# Mutational analysis of a minibinder against a glucose-specific enzyme IIA component

The target was the glucose-specific phosphotransferase enzyme IIA component from Clostridium.

Target sequence: MFSKLFMKKNDIVIYSPIKGKIVDISEVPDSVFSDKMMGEGIAVIPEDNIICSPVNGYVAQIFKTKHAILLKSSDDLEIIIHIGLETVNLNGEGFEVLINEGEDVTIGKELIKVDLEFMKNKGINTITPVVIINHADRNIIKYLGDKKAGATIMKIPQ

Starting minibinder sequence: SLDFELVRFREVPIGGRPRVVPVVLRVVDRRVVEARQVSLAEARRTADRILARAPPAHRELAEAVYDYRSRQVN

Structure prediction before any mutation:
């Protein structure tokens, strides 16, 4: 009955949205991401075709050209997943949105289907930043290297 | 070395409640060297100045993030 009064805050965990190689955001060949102008995070070099939610929360915004999605986590993190580089210029081609704005999401919920072969055939860099835009002064532990969808990629100790 | 401004929206405790306020950061060599709270009007003007110099591919992303965060200001 008193368990809630004695619960410690758990670390905030962010999971990989897709199978691939996780690199530090500083490795992204686009200065807006690598200089952390959008925030702190990682990027995934994707090896699969479906972007899934890295957090529990809800969909705050889906970009008109479907290349990016903004999530609000249950821990009040605001997370952008930006699929590929300069992919706004595809005008939605190669992306299929599987969810609606305002919908609740759980970890692993399918968000956007991505045609990686289409992107690669056009010479598009598929590297996908996952950025916490309201990171402020938080300590973020990053887990890099090859990961499957749902593996831990970032942790914020509390 | 890199010397630029960013507009951010930070949570601060005001009256015991978290409030989201606009902040202008000056960044030099990837380090924040100045942070000042500004009005929403000044934040908009600063963001417009930054966006006017940004590559077109980044303007939609930056504007969408600004629009989302600015709606959180209380």
């Amino acid at each position: 009955m008193f368990s809630k009064l004695f619960m410690k805050k758990n670390d905030i965990v962010i999971y990989s949205p897709i199978k691939g190689k996780i690199v530090d955001i500083s490795e992204v060949p686009d200065s807006v991401f690598s200089d952390k102008m959008m925030g702190e995070g990682i990027a995934v070099i994707p090896e699969d075709n479906i972007i899934c939610s890295p957090v529990n929360g809800y969909v705050a915004q889906i970009f008109k050209t479907k290349h990016a999605i903004l999530l609000k986590s249950s821990d009040d993190l605001e997370i952008i997943i930006h699929i590929g580089l300069e992919t706004v210029n595809l005008n939605g081609e190669g992306f299929e949105v599987l969810i609606n704005e305002g919908e609740d999401v759980t970890i692993g919920k399918e968000l956007i289907k991505v045609d990686l072969e289409f992107m690669k055939n056009k010479g598009i860099n598929t590297i996908t930043p996952v950025v916490i835009i309201n990171h402020a002064d938080r300590n973020i532990i990053k887990y890099l290297g090859d990961k499957k969808a749902g593996a831990t990629i970032m942790k914020i100790p509390q | 070395s890199l010397d630029f401004e960013l507009v951010r929206f930070r949570e601060v405790p005001i009256g015991g409640r978290p409030r989201v306020v606009p902040v202008v950061l000056r960044v030099v060599d990837r380090r924040v060297v100045e942070a000042r709270q500004v009005s929403l009007a000044e934040a908009r003007r600063t963001a417009d100045r930054i966006l006017a110099r940004a590559p077109p591919a980044h303007r939609e992303l930056a504007e969408a993030v600004y629009d989302y965060r600015s709606r959180q200001v209380n």

All structures and binding changes were computational predictions, and none was measured.

## 1. p.Ala54Met + p.Ala64Gly

This binder mutant gave a large predicted gain over the starting sequence and became the working design. Loop residue Met54 grazed target Met37, where alanine had made no lasting contact. In helix 2, Gly64 only brushed target Gln61 and Phe63, whereas Ala64 had rested against the latter. Binder Ala57 and His58 gained contacts with target Glu86 and Phe33, respectively. The helix may have settled more favorably, but neither mutation could be credited alone.

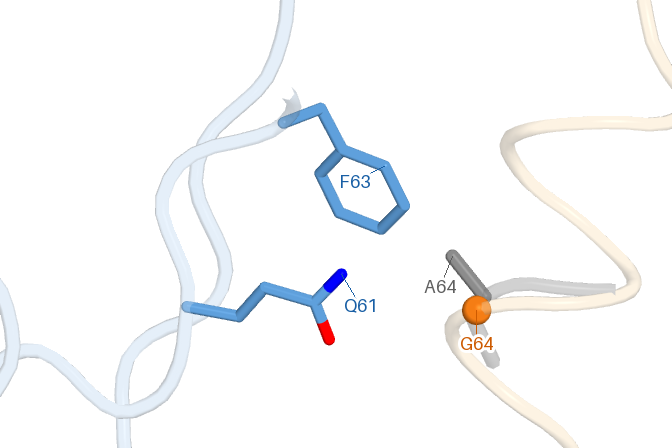
The p.Ala64Gly site, with the old residue in gray, the new in orange, and target Gln61 and Phe63 in blue. In every panel, a dashed line is a polar contact in that particular model; the description keeps to bonds found in a majority of the models.

## 2. p.Arg8Phe

The mutation was predicted to diminish binding sharply and was discarded. Arg8, in strand 1, had hydrogen-bonded to the backbone of target Met37; phenylalanine, whose side chain has no donor, found no stable partner. Binder Phe4 and Leu6 also lost their target contacts, suggesting that the arginine helped position the strand.

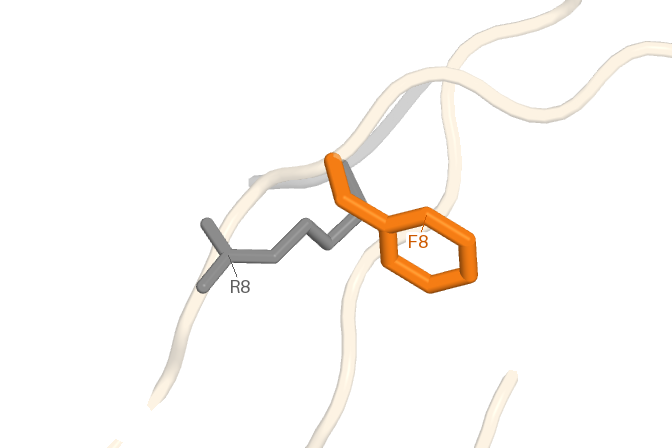
The p.Arg8Phe site, with the previous binder superimposed on the new pose.

## 3. p.Phe4Leu + p.Arg8Phe

This pair scored far below the working design. Phe4 had lain against target Asp35 and Met37, and Arg8 had bonded to the Met37 backbone, but neither replacement engaged the target. Binder Leu6, His58 and Val65 also lost contacts. Because p.Arg8Phe alone had caused a large predicted loss, the effect of p.Phe4Leu remained unclear.

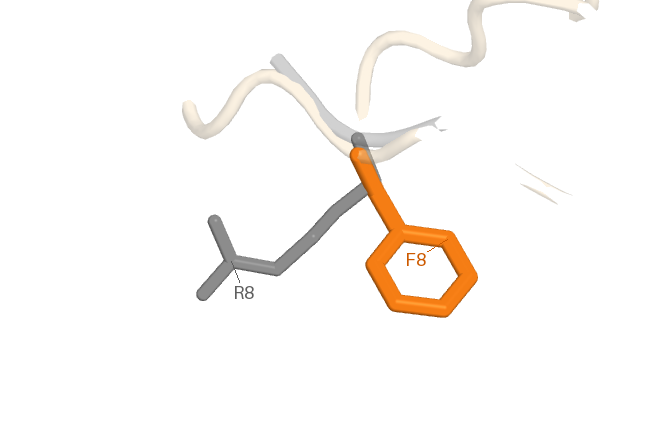
The p.Arg8Phe site in the double mutant, with the previous binder overlaid on the new pose.

## 4. p.Tyr68Arg

The mutant was a poorer predicted binder and was not kept. Tyr68, in helix 2, had covered target Ala60, Leu70 and Glu78. Arginine retained the first two contacts and hydrogen-bonded to target Tyr58, but lost Glu78. The new bond apparently did not compensate for removing a broad ring from this partly nonpolar surface.

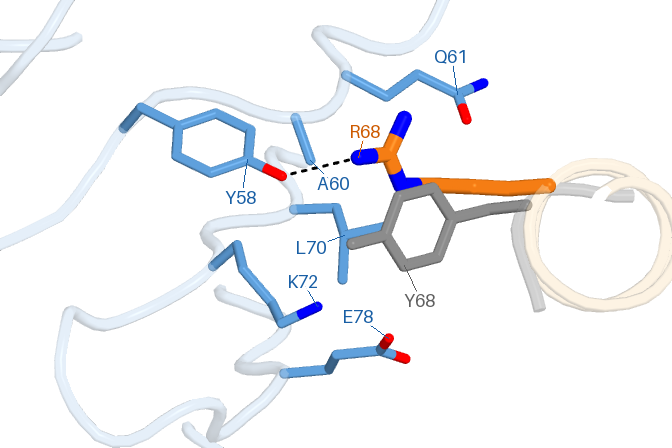
The p.Tyr68Arg site with target Tyr58, Ala60, Leu70 and Glu78.

## 5. p.Phe4Leu + p.His58Val

A large predicted loss followed, and both mutations were dropped. Leu4 again lacked the contacts of phenylalanine with target Asp35 and Met37. In helix 2, Val58 still met target Val32 but gave up the histidine's hydrogen bond to Asp30 and its packing against Asp30 and Phe33. Either mutation, or both, could have been responsible.

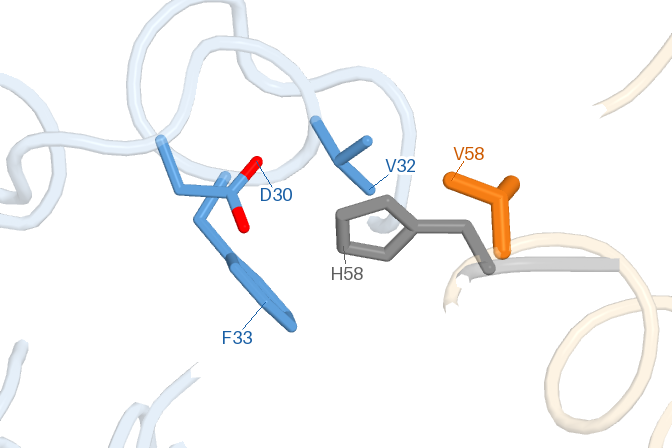
The p.His58Val site beside target Asp30, Val32 and Phe33.

## 6. p.Pro55Leu + p.Glu60Tyr

Together these mutations scored below the working design. Loop residue Pro55 had lightly touched target Val32, whereas leucine made no persistent contact. In helix 2, Glu60 had leaned on target Lys64; tyrosine bonded to that residue's backbone and lay against Phe63, His67 and Val88. Binder His58 lost target Phe33. Removing a loop-stiffening proline may have outweighed the added contacts, although the two effects were not separated.

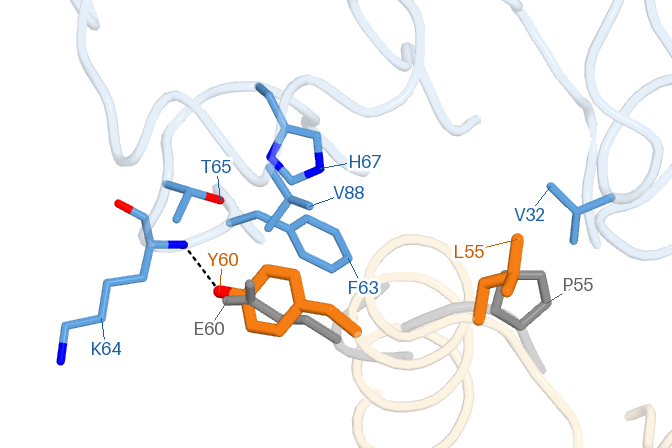
The p.Pro55Leu + p.Glu60Tyr sites with target Val32, Phe63, Lys64, His67 and Val88.

## 7. p.His58Asn

This mutation was predicted to boost binding and was incorporated into the working design. Asparagine preserved the hydrogen bond to target Asp30 and the contact with Val32, although it no longer packed against Asp30 or Phe33. Binder Met54 now reached target Val32, and binder Glu60 reached target Val88. The compact amide plausibly satisfied the carboxylate while letting neighboring residues fit better.

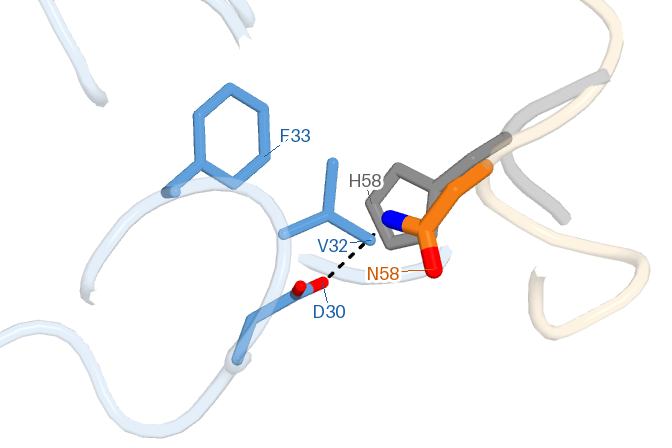
The p.His58Asn site with target Asp30, Val32 and Phe33.

## 8. p.Arg8Lys + p.Leu61Tyr

The combination produced a predicted loss and was set aside. In the working design, Arg8 bonded to the backbones of target Lys36 and Met37; lysine reached only Met37. In helix 2, Tyr61 kept the leucine's target partners, Phe33, Met38, Phe63, Ile80 and His82. The missing bond or a hydroxyl in this largely hydrophobic pocket could each have been costly.

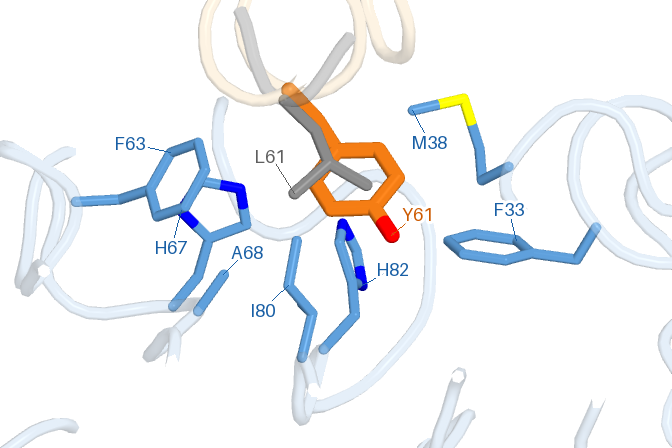
The p.Leu61Tyr site among target Phe33, Met38, Phe63, Ile80 and His82.

## 9. p.Tyr68Leu

This mutant was a far poorer predicted binder than the working design. Of the tyrosine's target partners, Ala60, Leu70 and Glu78, leucine retained only Leu70. Binder Val65 and Arg69 lost target Ile80 and Ile133, respectively, and binder Arg8 lost its bond to target Lys36. Hydrophobicity alone seemed insufficient without the reach of the ring.

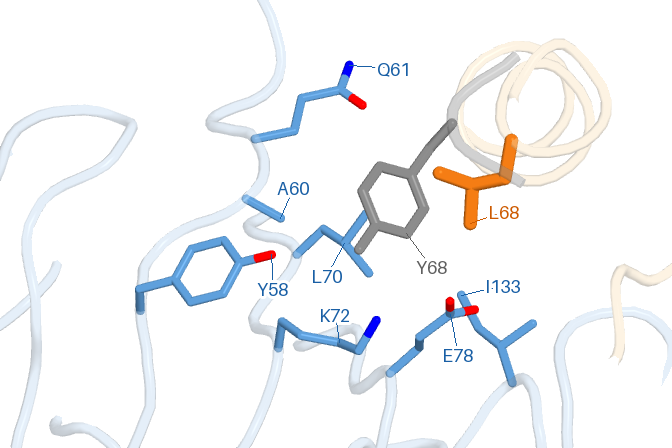
The p.Tyr68Leu site with target Ala60, Leu70, Glu78 and Ile133.

## 10. p.Leu6Lys

Predicted binding diminished, so the working design kept leucine. In strand 1, Leu6 had rested on target Met37, whereas lysine instead hydrogen-bonded to the backbone of target Lys36. Nonpolar contact with the methionine appeared to be worth more than this polar interaction.

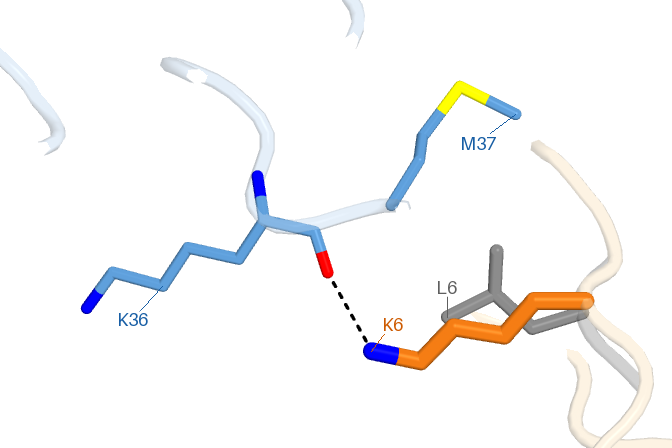
The p.Leu6Lys site beside target Lys36 and Met37.

## 11. p.Glu60Arg

The mutant scored about level with the working design and was not adopted. Arginine contacted target Val88, as glutamate had. The contact probably relied on the aliphatic stem common to both side chains, with little role for charge.

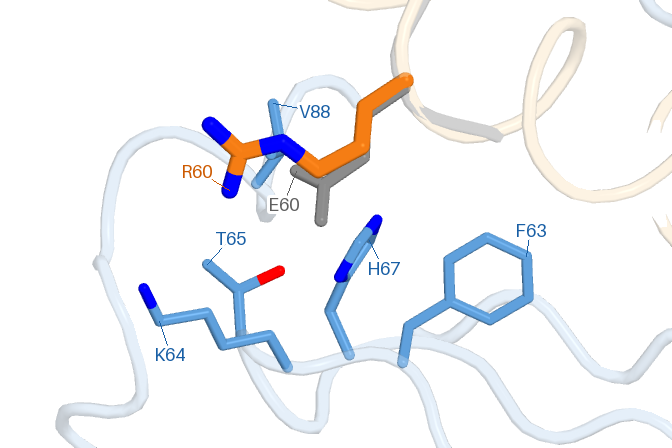
The p.Glu60Arg site with target Phe63, Lys64 and Val88.

## 12. p.Leu6Glu

This mutation brought a large predicted loss and was rejected. Glutamate lost the leucine's contact with target Met37 and formed none in its place, while binder Arg8 lost its bond to the Met37 backbone. New hydrogen bonds from binder Tyr68 and Gln72 to target Glu78 did not compensate. A carboxylate was probably ill suited to both the methionine and the nearby backbone carbonyls.

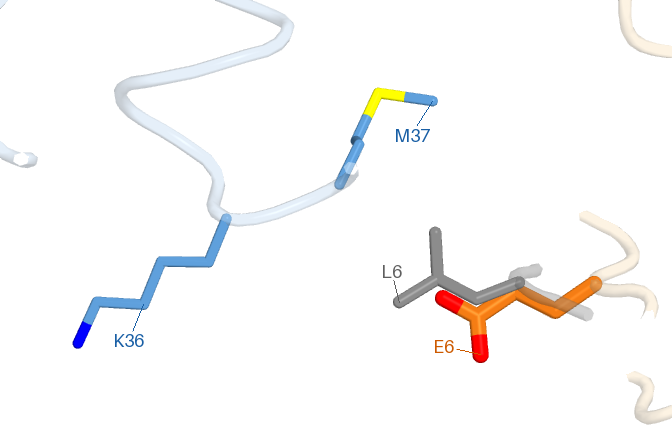
The p.Leu6Glu site with target Lys36 and Met37.

## 13. p.Arg8Leu

Leucine at this position scored below the working design. The arginine's hydrogen bonds to the backbones of target Lys36 and Met37 disappeared, and no stable contact replaced them. As with phenylalanine, the result pointed to a need for a long hydrogen-bond donor.

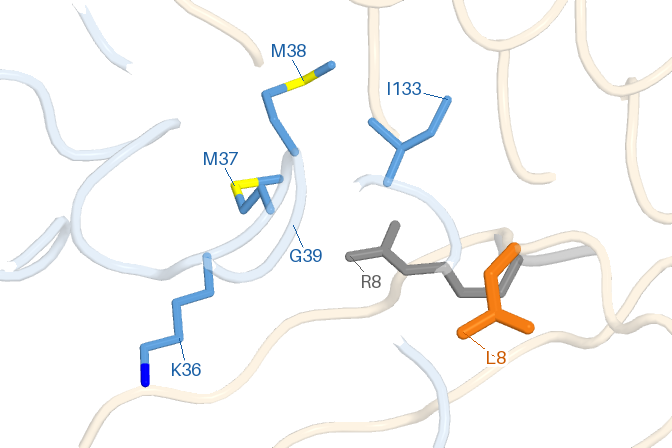
The p.Arg8Leu site with target Lys36, Met37 and Met38.

## 14. p.Asn58Arg

The mutation was predicted to diminish binding greatly and was not retained. Arginine replaced the hydrogen bond to target Asp30 with a salt bridge and lay against Asp30, Val32 and Glu86. These apparently favorable contacts did not explain the result, although confining a long, flexible side chain may have carried a cost.

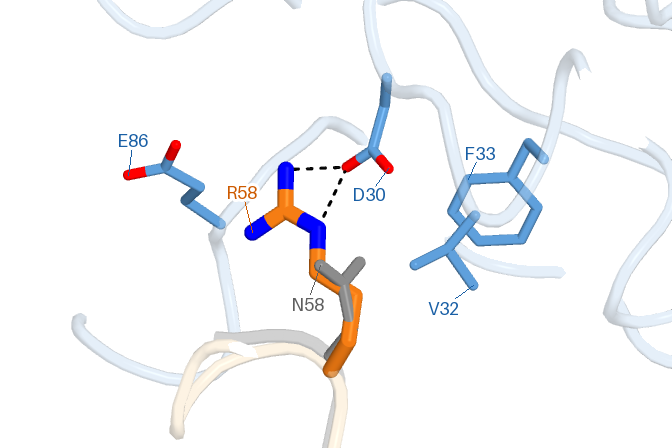
The p.Asn58Arg site with target Asp30, Val32, Phe33 and Glu86.

## 15. p.Leu6Phe + p.Glu60Leu

The double mutant was a poorer predicted binder, leaving the working design unchanged. Phe6 met target Met37 as leucine had, and Leu60 added target Phe63 and Lys64 to the existing Val88 contact. The contacts offered no clear reason for the decline, which could not be assigned to either mutation.

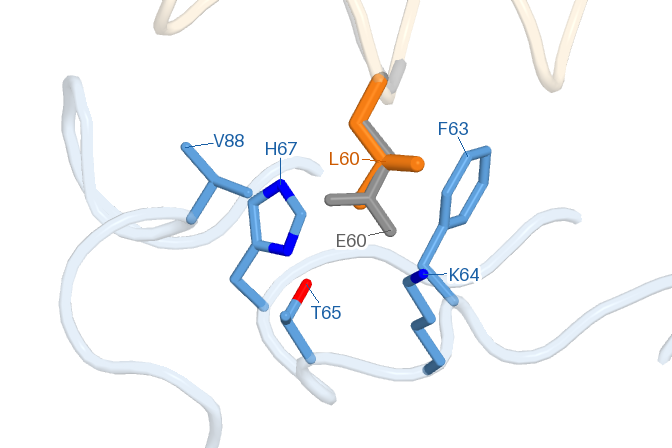
The p.Glu60Leu site beside target Phe63, Lys64 and Val88.

## 16. p.Leu61Phe

Predicted binding was essentially unchanged, and leucine was retained. Phenylalanine occupied the same pocket of target Phe33, Met38, Phe63, Ile80 and His82, and also reached Ala68. Binder Arg71 gained a hydrogen bond to target Gln61, while binder Glu60 lost target Val88. The pocket seemed to accept a larger nonpolar group without net benefit.

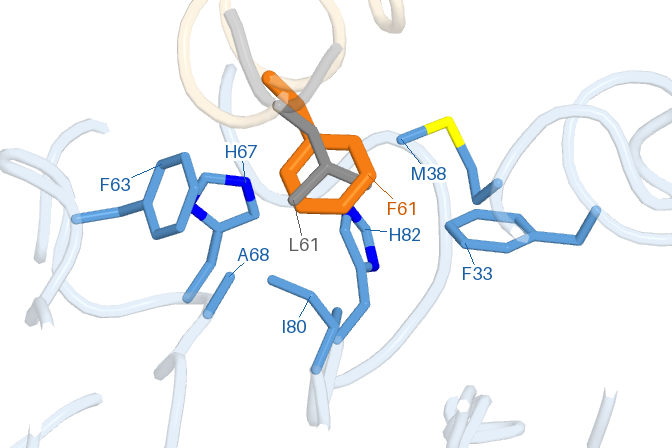
The p.Leu61Phe site among target Phe33, Met38, Phe63, Ala68, Ile80 and His82.

## 17. p.Asn58Ser

This mutation gave a predicted loss and was not carried forward. Serine maintained contact with target Val32 but lacked the asparagine's hydrogen bond to target Asp30, probably because it was too short to reach the carboxylate.

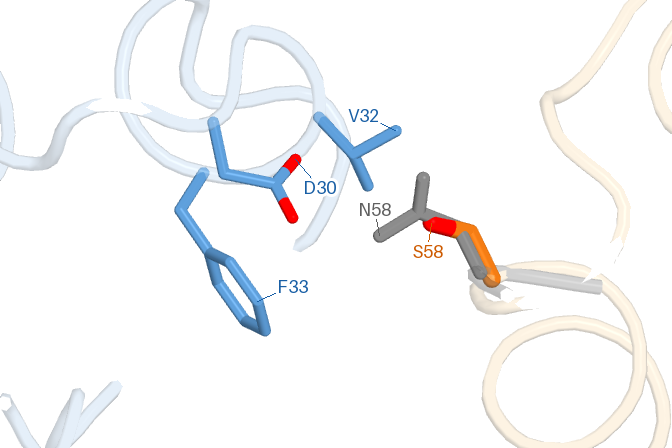
The p.Asn58Ser site with target Asp30, Val32 and Phe33.

## 18. p.Glu60Lys

The mutant was a comparable predicted binder, and the working design kept glutamate. Both side chains lay against target Val88. This agreed with p.Glu60Arg in suggesting that the sign of the charge mattered little here.

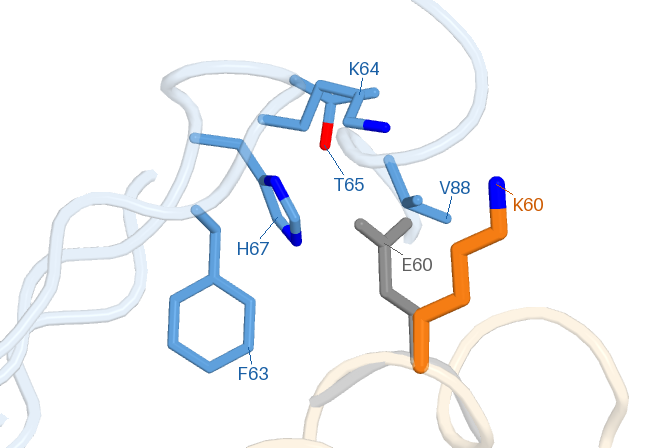
The p.Glu60Lys site with target Phe63, Lys64 and Val88.

## 19. p.Arg10Glu

This charge reversal scored roughly on a par with the working design and was not taken up. Arg10, in strand 1, had touched target Ala136, whereas glutamate had no consistent partner. That contact therefore appeared dispensable.

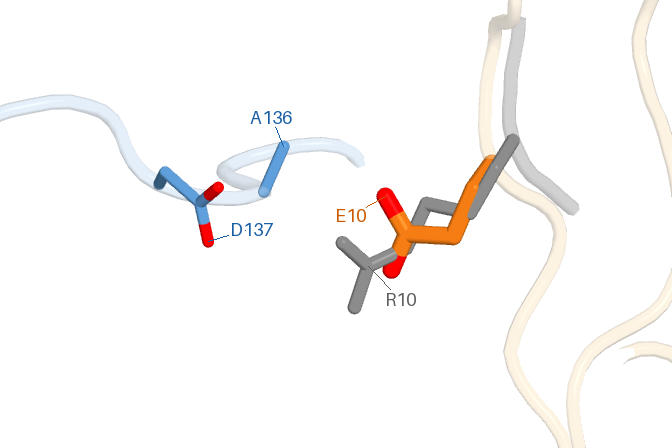
The p.Arg10Glu site beside target Ala136 and Asp137.

## Final design and target preferences

The best design overall was mutant 7, which carried p.Ala54Met + p.His58Asn + p.Ala64Gly. It scored far above the starting design, and its interface was predicted with confidence.

Final sequence: SLDFELVRFREVPIGGRPRVVPVVLRVVDRRVVEARQVSLAEARRTADRILARMPPANRELAEGVYDYRSRQVN

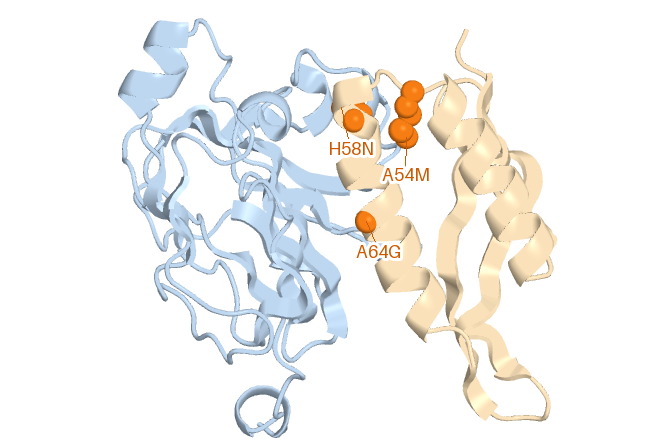
The final complex, with the target in pale blue, the binder in pale orange and side chains that differ from the start as orange spheres.

In binder helix 2, the predictions favored leucine or phenylalanine at position 61, within the pocket around target Phe33, Met38 and Phe63, and tyrosine at 68, spanning target Ala60, Leu70 and Glu78. Position 58 was best served by a compact donor able to reach target Asp30: asparagine surpassed histidine, serine and arginine. Met54 and Gly64 were favored as a pair. Binder Val65 contacted target Met38, Ile80 and Ile133, and binder Arg69 formed a salt bridge with target Glu78, but neither was varied.

In binder strand 1, the predictions favored leucine at position 6 against target Met37, and arginine at 8 to bond with the backbones of target Lys36 and Met37. Binder Phe4 also covered Met37, although its contribution was never isolated. The changes to avoid, according to the predictions, were charge at position 6, nonpolar residues at 8, very short or long side chains at 58, and loss of the ring at 68. Binder positions 10 and 60 tolerated charge reversal, and additional contacts did not by themselves ensure a predicted gain.